Mutating a minibinder against an organic solvent tolerance-like domain

An arginine on one of the target's loops stands out at this site, since it lies far along the chain from most of the other residues the binder meets. The target is an organic solvent tolerance-like N-terminal domain-containing protein from a Planctomycetaceae bacterium, and the sequence may represent just one domain of it. The binder is a helical miniprotein of 79 residues.

Target sequence: MSRLNAFFMLAVLSIASSARGDDFIPAELAAARAGEKATIEMRVESSRLLADRAEPVCFLNSQKNYRDSRNFTVVIFSKALKKFAEHGIENPAEYYAEKNLRVTGEIGLRQGNPQMIVEYPGQIEVVKVDEAE

Starting binder: NLIEEMIEFIREEMKEIGASKKEEKRKVKLFKRYVKGDIDFSKEERRFLYRIGAKMVRSNPDHLKLIIEISQLAKELNQ

Computed backbone of the complex, before any changes:
């Protein structure tokens, strides 16, 4: 691609790489922030609770197809699921489905896909429709 | 080219929110100055640019690979 296009992308991404702690980052851009602590904005387009196993796990996805390259996944492992239950959220996959969220934590990668492991309910804020706009 | 593509995304966003032609021109002009690399951005301007970046990824997932690659280079340059 031309040098002009590369220069343009550098300008856009210098903001992304120097984001302020109070910025809300769209889920589509989460992979560009791997290794950083951030607040991700997402709508939960699909979710799943794998309850029938020794260590239950919940996934909240920003895409309907979790294999979509644009997907961002919130992962809640069994230890954290107990904290959600104590907070009155027995099934986070059901509770957060189709809601707009702001999720704060460290962005990791799993096989190239961005994810955030959430350890307690306070990391997830449900955003009202008016505020999401 | 990519600059024109981003300007078009800006115009589309301004139209979607019902912004005036004057406001659209202001955002395009701000973006062109930003491309030159010399502007500190307000929180509102950063949020606008994030929305444009997200639109780019939604329209063409190949843009995400480029954004990630350039983000890594920017981090290395800004150590």
């Amino acid at each position: 691609m031309s040098r002009l296009n590369a220069f343009f992308m550098l300008a856009v991404l210098s903001i992304a790489s120097s984001a302020r702690g109070d910025d809300f980052i769209p889920a589509e851009l989460a992979a560009a922030r791997a290794g950083e602590k951030a607040t991700i904005e997402m709508r939960v387009e699909s979710s799943r609770l794998l309850a029938d196993r020794a260590e239950p796990v919940c996934f909240l996805n920003s895409q309907k197809n979790y294999r979509d390259s644009r997907n961002f996944t919130v992962v809640i492992f069994s230890k954290a699921l107990k904290k959600f239950a104590e907070h009155g959220i027995e099934n986070p996959a059901e509770y957060y489905a189709e809601k707009n969220l702001r999720v704060t934590g460290e962005i990791g990668l799993r096989q190239g896909n961005p994810q955030m492991i959430v350890e307690y309910p306070g990391q997830i804020e449900v955003v009202k429709v008016d505020e999401a706009e | 080219n990519l600059i024109e593509e981003m300007i078009e995304f800006i115009r589309e966003e301004m139209k979607e929110i019902g912004a005036s032609k004057k406001e659209e021109k202001r955002k395009v002009k701000l973006f062109k100055r930003y491309v030159k690399g010399d502007i500190d951005f307000s929180k509102e301007e950063r949020r606008f640019l994030y929305r444009i970046g997200a639109k780019m990824v939604r329209s063409n997932p190949d843009h995400l690979k480029l954004i990630i690659e350039i983000s890594q280079l920017a981090k290395e340059l800004n150590q």

All structures and outcomes here are computed, so they are plausible predictions that no experiment has checked.

That arginine is the target's Arg70. Most of the remaining site runs from Arg20 through a loop (Asp22 to Pro26) and a short helix (Glu28 to Arg33) to Glu36 on a strand. The starting binder presents mainly its third and fourth helices to this surface, and also touches the hydrophobic segment near the target's N-terminus. Each mutant is made from, and compared with, the best design so far, called the reference.

1. Mutating isoleucine 67 to phenylalanine, in the binder's fourth helix, improves the modelled interface. The isoleucine only grazes the target's Leu29 and Ala32, whereas the ring reaches Val12, Leu13, Ile15, Ala16 and Leu29, so it probably fills a hydrophobic space that was underused. The binder resettles, giving up salt bridges to the target's Asp22 and Glu36. Its Tyr34 now meets the target's Phe7, and the backbones of its Val35 and Gly37 hydrogen-bond to the target's Ser17. This mutant becomes the reference.

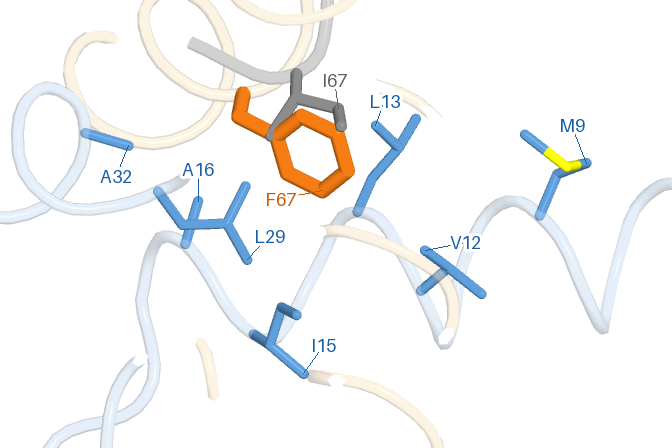
Isoleucine 67 to phenylalanine, with the old side chain in gray, the new one in orange and target residues, including Val12, Leu13, Ile15, Ala16 and Leu29, in blue. Dashes in these pictures mark polar contacts in a single prediction; the text counts only contacts that most of the models share.

2. With proline 61 changed to alanine in the fourth helix, the modelled interface deteriorates. Both side chains rest against the target's Arg70, but the binder moves. It gains contacts with that arginine through Val57 and Leu64, while its Tyr34 leaves the target's Phe7 and Ala11 and its Gly37 lets go of Ser17. Proline restricts the backbone, and may help set the angle of this helix. Pro61 stays.

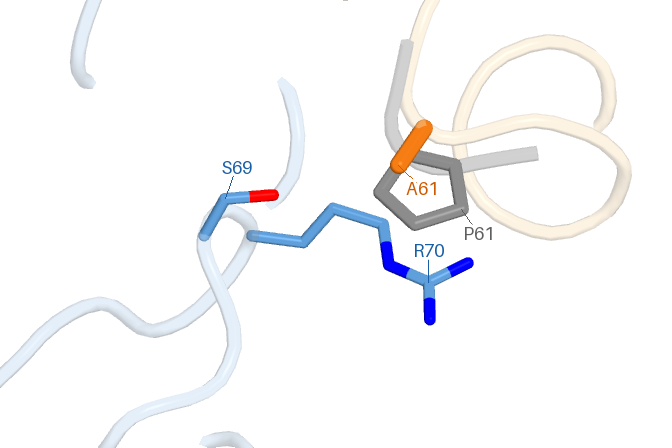
Proline 61 to alanine, beside the target's Ser69 and Arg70.

3. Valine 35 to alanine, in the second helix, makes the modelled interface worse. The hydrogen bond to the target's Ser17 survives, as it comes from the binder's backbone. The only loss is remote, between the binder's Phe67 and the target's Ile15, so the contacts offer little explanation. The valine is kept.

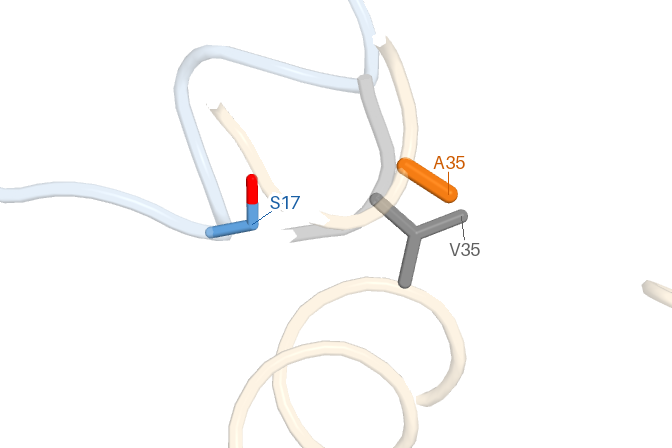
Valine 35 to alanine, with the target's Ser17.

4. The modelled interface deteriorates when aspartate 40, on a binder loop, becomes asparagine. The aspartate forms a salt bridge with the target's Arg20, while the neutral amide finds no lasting partner. The binder slips, picking up contacts with the target's Phe8 and the backbone of Leu10 and Ala11, but breaking the Val35 and Gly37 bonds to Ser17. Since the two side chains are similar in shape, the missing charge is the likely cause. The reference is unchanged.

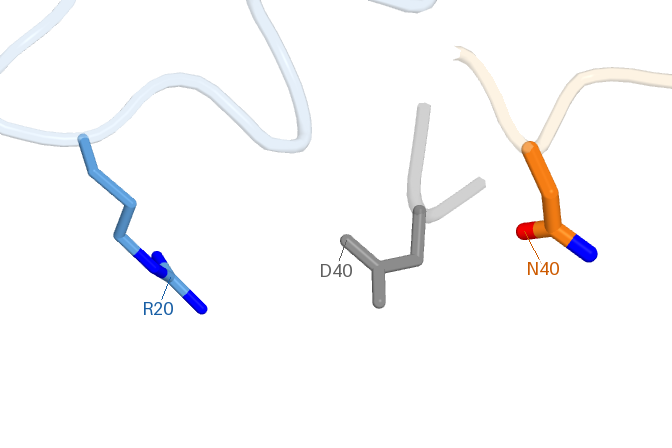
Aspartate 40 to asparagine, near the target's Arg20.

5. Changing phenylalanine 31 to tyrosine in the second helix also sets the modelled interface back. The phenylalanine lies against the target's Leu10, but the tyrosine holds no persistent contact. In the altered pose the same bonds to Ser17 are gone, and the binder's Phe41 parts from the target's Ala11. A hydroxyl may be hard to accommodate in these nonpolar surroundings, and the mutation is dropped.

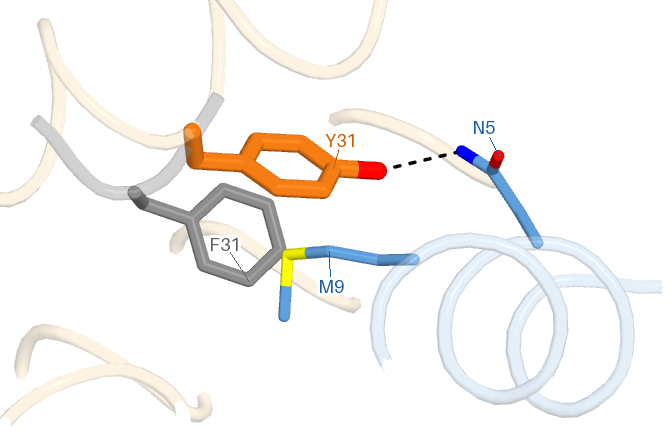
Phenylalanine 31 to tyrosine, with the old binder superposed on the new pose and the target's Asn5 and Met9 drawn.

6. Proline 61 to aspartate, in the fourth helix, causes a large deterioration of the modelled interface. The carboxylate does form a salt bridge with the target's Arg70, where the proline simply rested against it. But the binder moves, and new contacts with the target's Ser69 and Ala32 come at the expense of those with Phe7 and Ser17. As with alanine, the proline's shape or rigidity seems to be missed, and an ion pair does not make up for it. The proline remains.

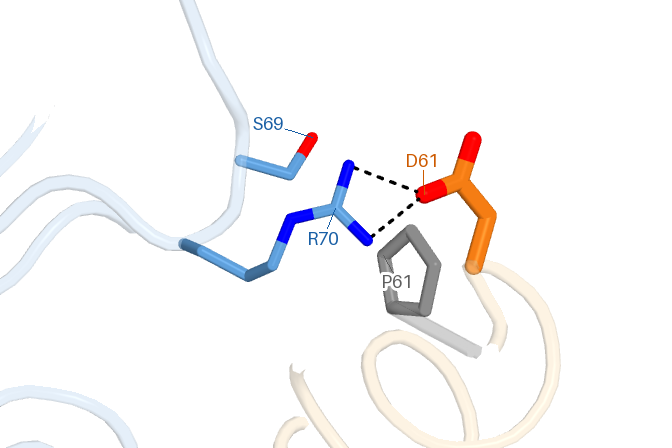
Proline 61 to aspartate, alongside the target's Ser69 and Arg70.

7. When histidine 63 in the fourth helix becomes tyrosine, the modelled interface improves. Neither residue keeps a contact with the target, so the effect appears indirect and its cause is unclear. The binder takes up a new position in which its Lys43 and Lys75 recover their salt bridges to the target's Asp22 and Glu36, and the backbone of its Val57 bonds to Arg70. Its Phe31 and Tyr34 lose their contacts with the target's Leu10, and Tyr34 also leaves Phe7. This mutant, carrying Phe67 and Tyr63, is the new reference.

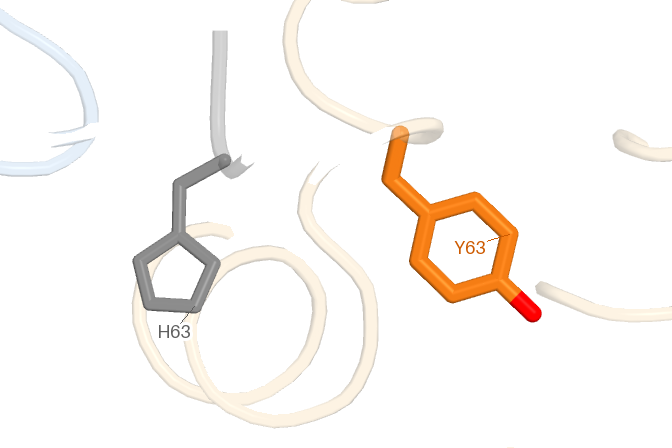
Histidine 63 to tyrosine, with the old binder superposed on the new pose and no target residue near enough to draw.

8. Glycine 53 to methionine, in the third helix, leaves the modelled interface poorer. The glycine hardly reaches the target's Leu29. The methionine packs against it, but the binder's Phe67 loses its own contact with that leucine. The two side chains probably compete for the same space, which the glycine leaves open for the ring. Gly53 is retained.

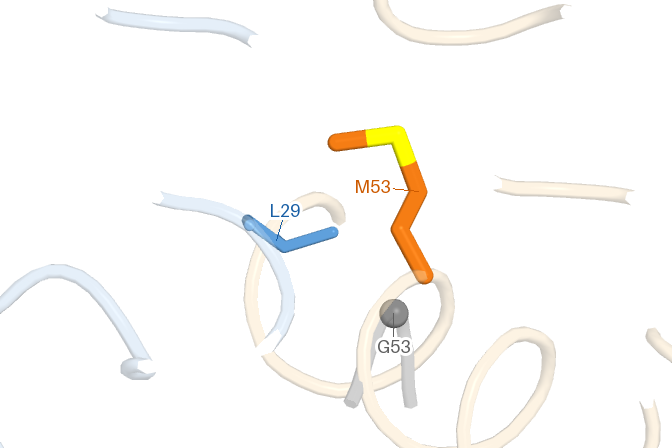
Glycine 53 to methionine, next to the target's Leu29.

9. Trimming valine 57 to alanine in the third helix makes the modelled interface deteriorate sharply. The valine sits against the target's Glu28 and Arg70 and bonds to the latter through its backbone. Its branched side chain may brace these two parts of the site, whose long side chains offer nonpolar surface despite their charges. The mutant cannot be placed on the target with confidence, however, so its contacts are unknown. It is set aside.

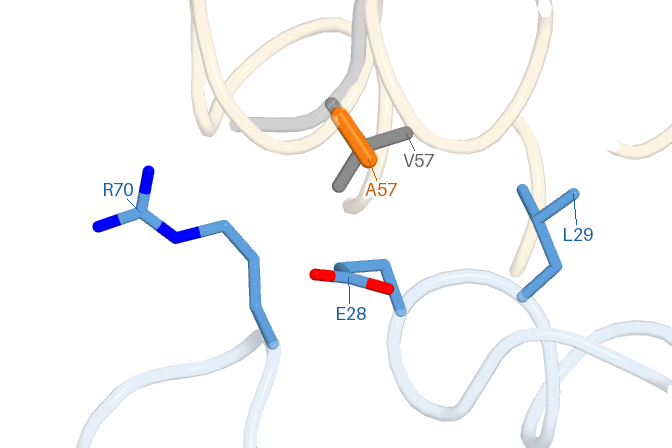
Valine 57 to alanine, with the mutant superposed on the earlier design's pose near the target's Glu28, Leu29 and Arg70.

10. With tyrosine 50 changed to glutamate in the third helix, the modelled interface is far worse. The tyrosine lies across the target's Asp23, Ile25 and Pro26 and hydrogen-bonds to Asp23 and Arg33. Glutamate keeps the Pro26 contact and pairs with Arg33, but brings a negative charge close to Asp23. The binder's Lys75 also loses the target's Glu36. Reduced packing and charge repulsion probably both contribute. Tyr50 stays.

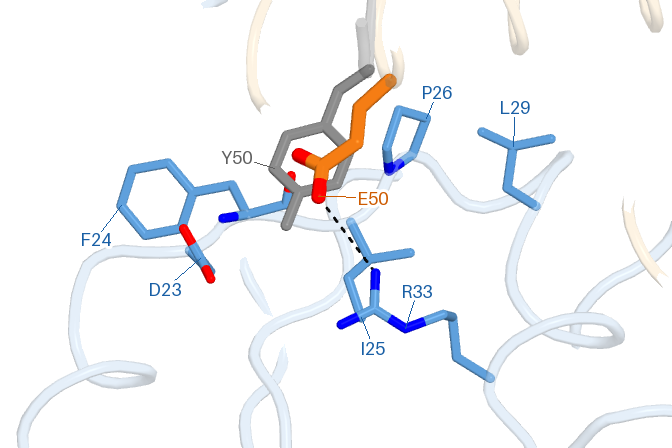
Tyrosine 50 to glutamate, among the target's Asp23, Ile25, Pro26 and Arg33.

11. Tyrosine 50 to phenylalanine brings a deterioration of the modelled interface too, though a smaller one. The ring still covers the target's Asp23, Ile25 and Pro26 and lies against Arg33, but both hydrogen bonds are gone. With no other contacts changing, this points to the hydroxyl as useful in its own right. The reference stands.

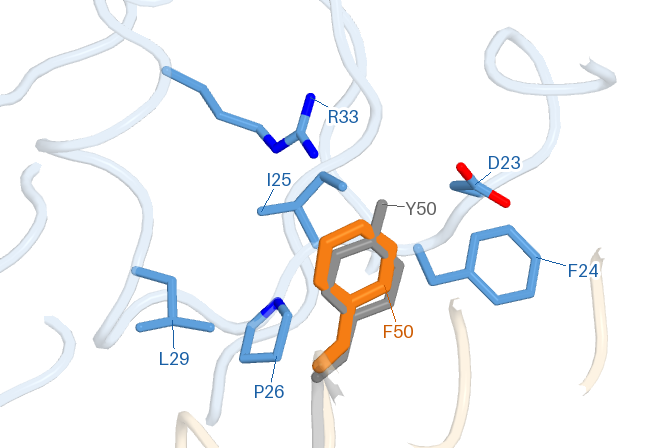
Tyrosine 50 to phenylalanine, with the target's Asp23, Ile25, Pro26 and Arg33.

12. The modelled interface deteriorates greatly on mutating leucine 64 to arginine in the fourth helix. The leucine only brushes the target's Glu28 and Ser69. The arginine leans on Ser69 and hydrogen-bonds to its backbone, but the binder is displaced and its Val57 loses the bond to the target's Arg70. A long, charged side chain may be a poor fit this close to that arginine. The leucine is kept.

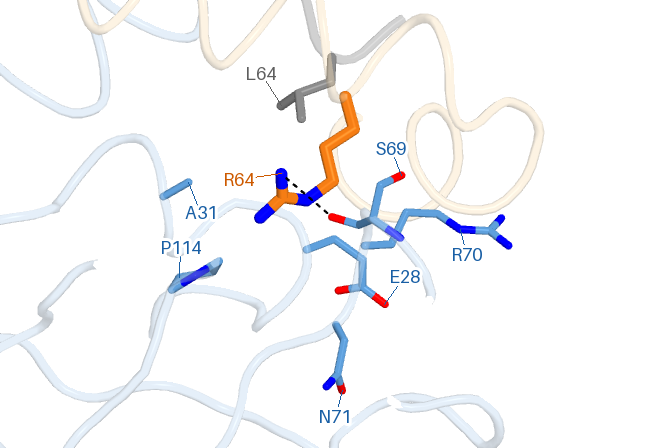
Leucine 64 to arginine, with the old binder superposed on the new pose near the target's Glu28, Ser69 and Arg70.

13. Arginine 46 to tryptophan, in the third helix, makes the modelled interface much worse. The binder's arginine lies against the target's Arg20, despite their like charges, and against Asp23, with which it forms a salt bridge. Tryptophan gives up both for a contact with Ala16. The binder moves, bringing its Tyr34 to the target's Val12 and its Arg47 to Glu41, though also close to the positive Arg102. The ion pair with Asp23 seems worth more than relief from repulsion by Arg20, and Arg46 remains.

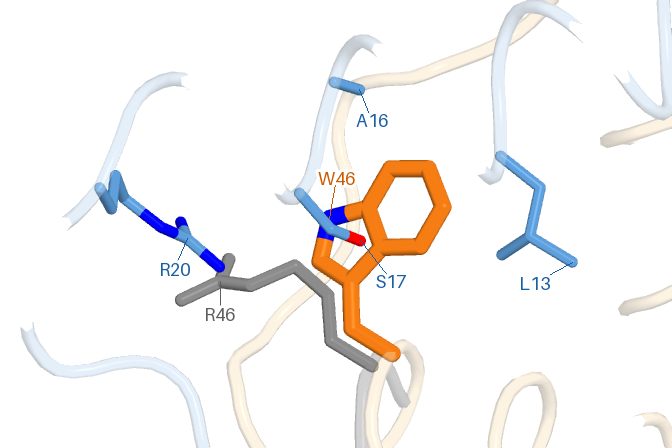
Arginine 46 to tryptophan, with the old binder superposed on the new pose near the target's Ala16 and Arg20.

14. Replacing tyrosine 50 with leucine produces a large deterioration of the modelled interface. Leucine touches the target's Ala19, Asp23 and Pro26, but misses Ile25 and can make neither hydrogen bond. As the binder repositions, its Arg46 takes over the target's Asp22 from Lys43, and its Arg47 approaches Glu41 and Arg102. Set beside phenylalanine, this suggests that the target's loop suits a broad, flat ring better than a branched hydrophobic group. The mutation is not kept.

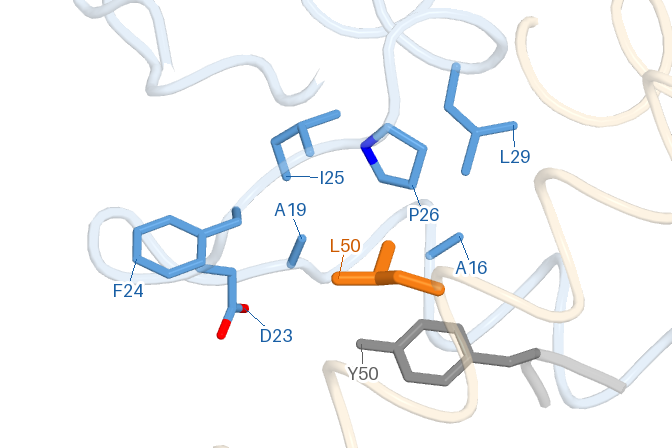
Tyrosine 50 to leucine, with the old binder superposed on the new pose near the target's Ala19, Asp23, Ile25 and Pro26.

15. When tyrosine 50 is cut back to alanine, the modelled interface deteriorates steeply. Of the tyrosine's partners on the target, only Pro26 remains. The binder slides, finding the target's Phe8, Phe24 and Glu41, while its Arg46 no longer packs against Asp23, its Val57 loses the bond to Arg70 and its Ser71 stops pressing on Ala32. Such widespread changes suggest that the tyrosine helps keep both helices in register. The reference is unchanged.

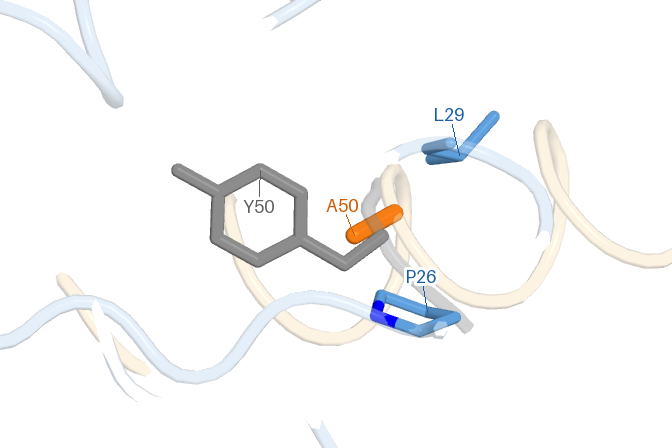
Tyrosine 50 to alanine, with the old binder superposed on the new pose near the target's Pro26 and Leu29.

16. Proline 61 to aspartate, now in the reference that includes Tyr63, again makes the modelled interface far worse. A salt bridge replaces the proline's packing against the target's Arg70, and the binder moves. Despite new contacts with the target's Phe8, Ile15 and the backbone of Asp22, it loses the Lys43 salt bridge to Asp22, the Tyr50 bond to Arg33 and the packing of Val57 against Arg70. The preference for proline thus holds in both backgrounds, and Pro61 stays.

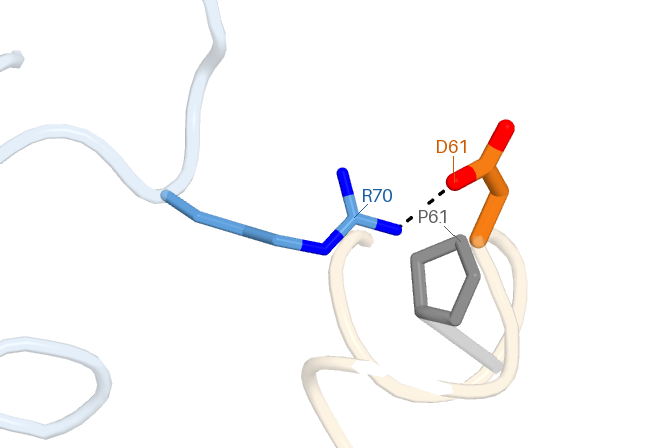
Proline 61 to aspartate, with the old binder superposed on the new pose beside the target's Arg70.

The best design overall is mutant 7, which combines isoleucine 67 to phenylalanine with histidine 63 to tyrosine. Its modelled interface is far better than that of the starting binder and is predicted with confidence.

Final binder: NLIEEMIEFIREEMKEIGASKKEEKRKVKLFKRYVKGDIDFSKEERRFLYRIGAKMVRSNPDYLKLFIEISQLAKELNQ

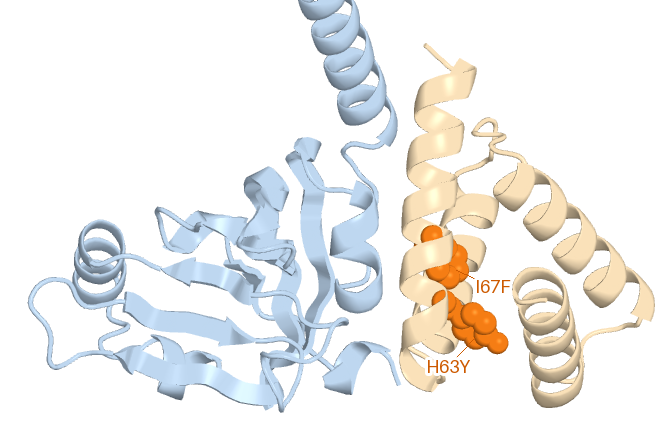
The final complex, with the target in pale blue, the binder in pale orange and the side chains that differ from the start as orange spheres.

The predictions favor a binder that spans the target's Asp23 to Pro26 loop, the helix after it and Arg70. On the third helix they call for tyrosine at 50, with its ring over Ile25 and Pro26 and its hydroxyl bonded to Asp23 and Arg33. They also favor arginine at 46 to pair with Asp23, valine at 57 against Glu28 and Arg70, and glycine at 53 to leave room at Leu29. On the fourth helix they prefer phenylalanine at 67 against that leucine, proline at 61 beside Arg70, leucine over arginine at 64, and tyrosine at 63, though the last makes no steady contact.

Around these, the binder's Lys43, Arg58 and Lys75 pair with the target's Asp22, Glu28 and Glu36. Its Ala54 meets Pro26, its Ile68 and Ser71 lie along the target's short helix at Ala32, and the backbone of its Ile39 bonds to Arg20. None of these binder positions was mutated, so their individual worth is untested. The binder's Phe31, Val35 and Asp40 each outperformed a replacement in an earlier pose, but are not among the final contacts.

The models argue against shrinking positions 50 or 57, adding bulk at 53, placing a negative charge next to the target's Asp23, or trading established packing for a new polar contact, as at 50, 61 and 64. A new salt bridge or hydrogen bond needs to be weighed against whatever it displaces elsewhere in the interface.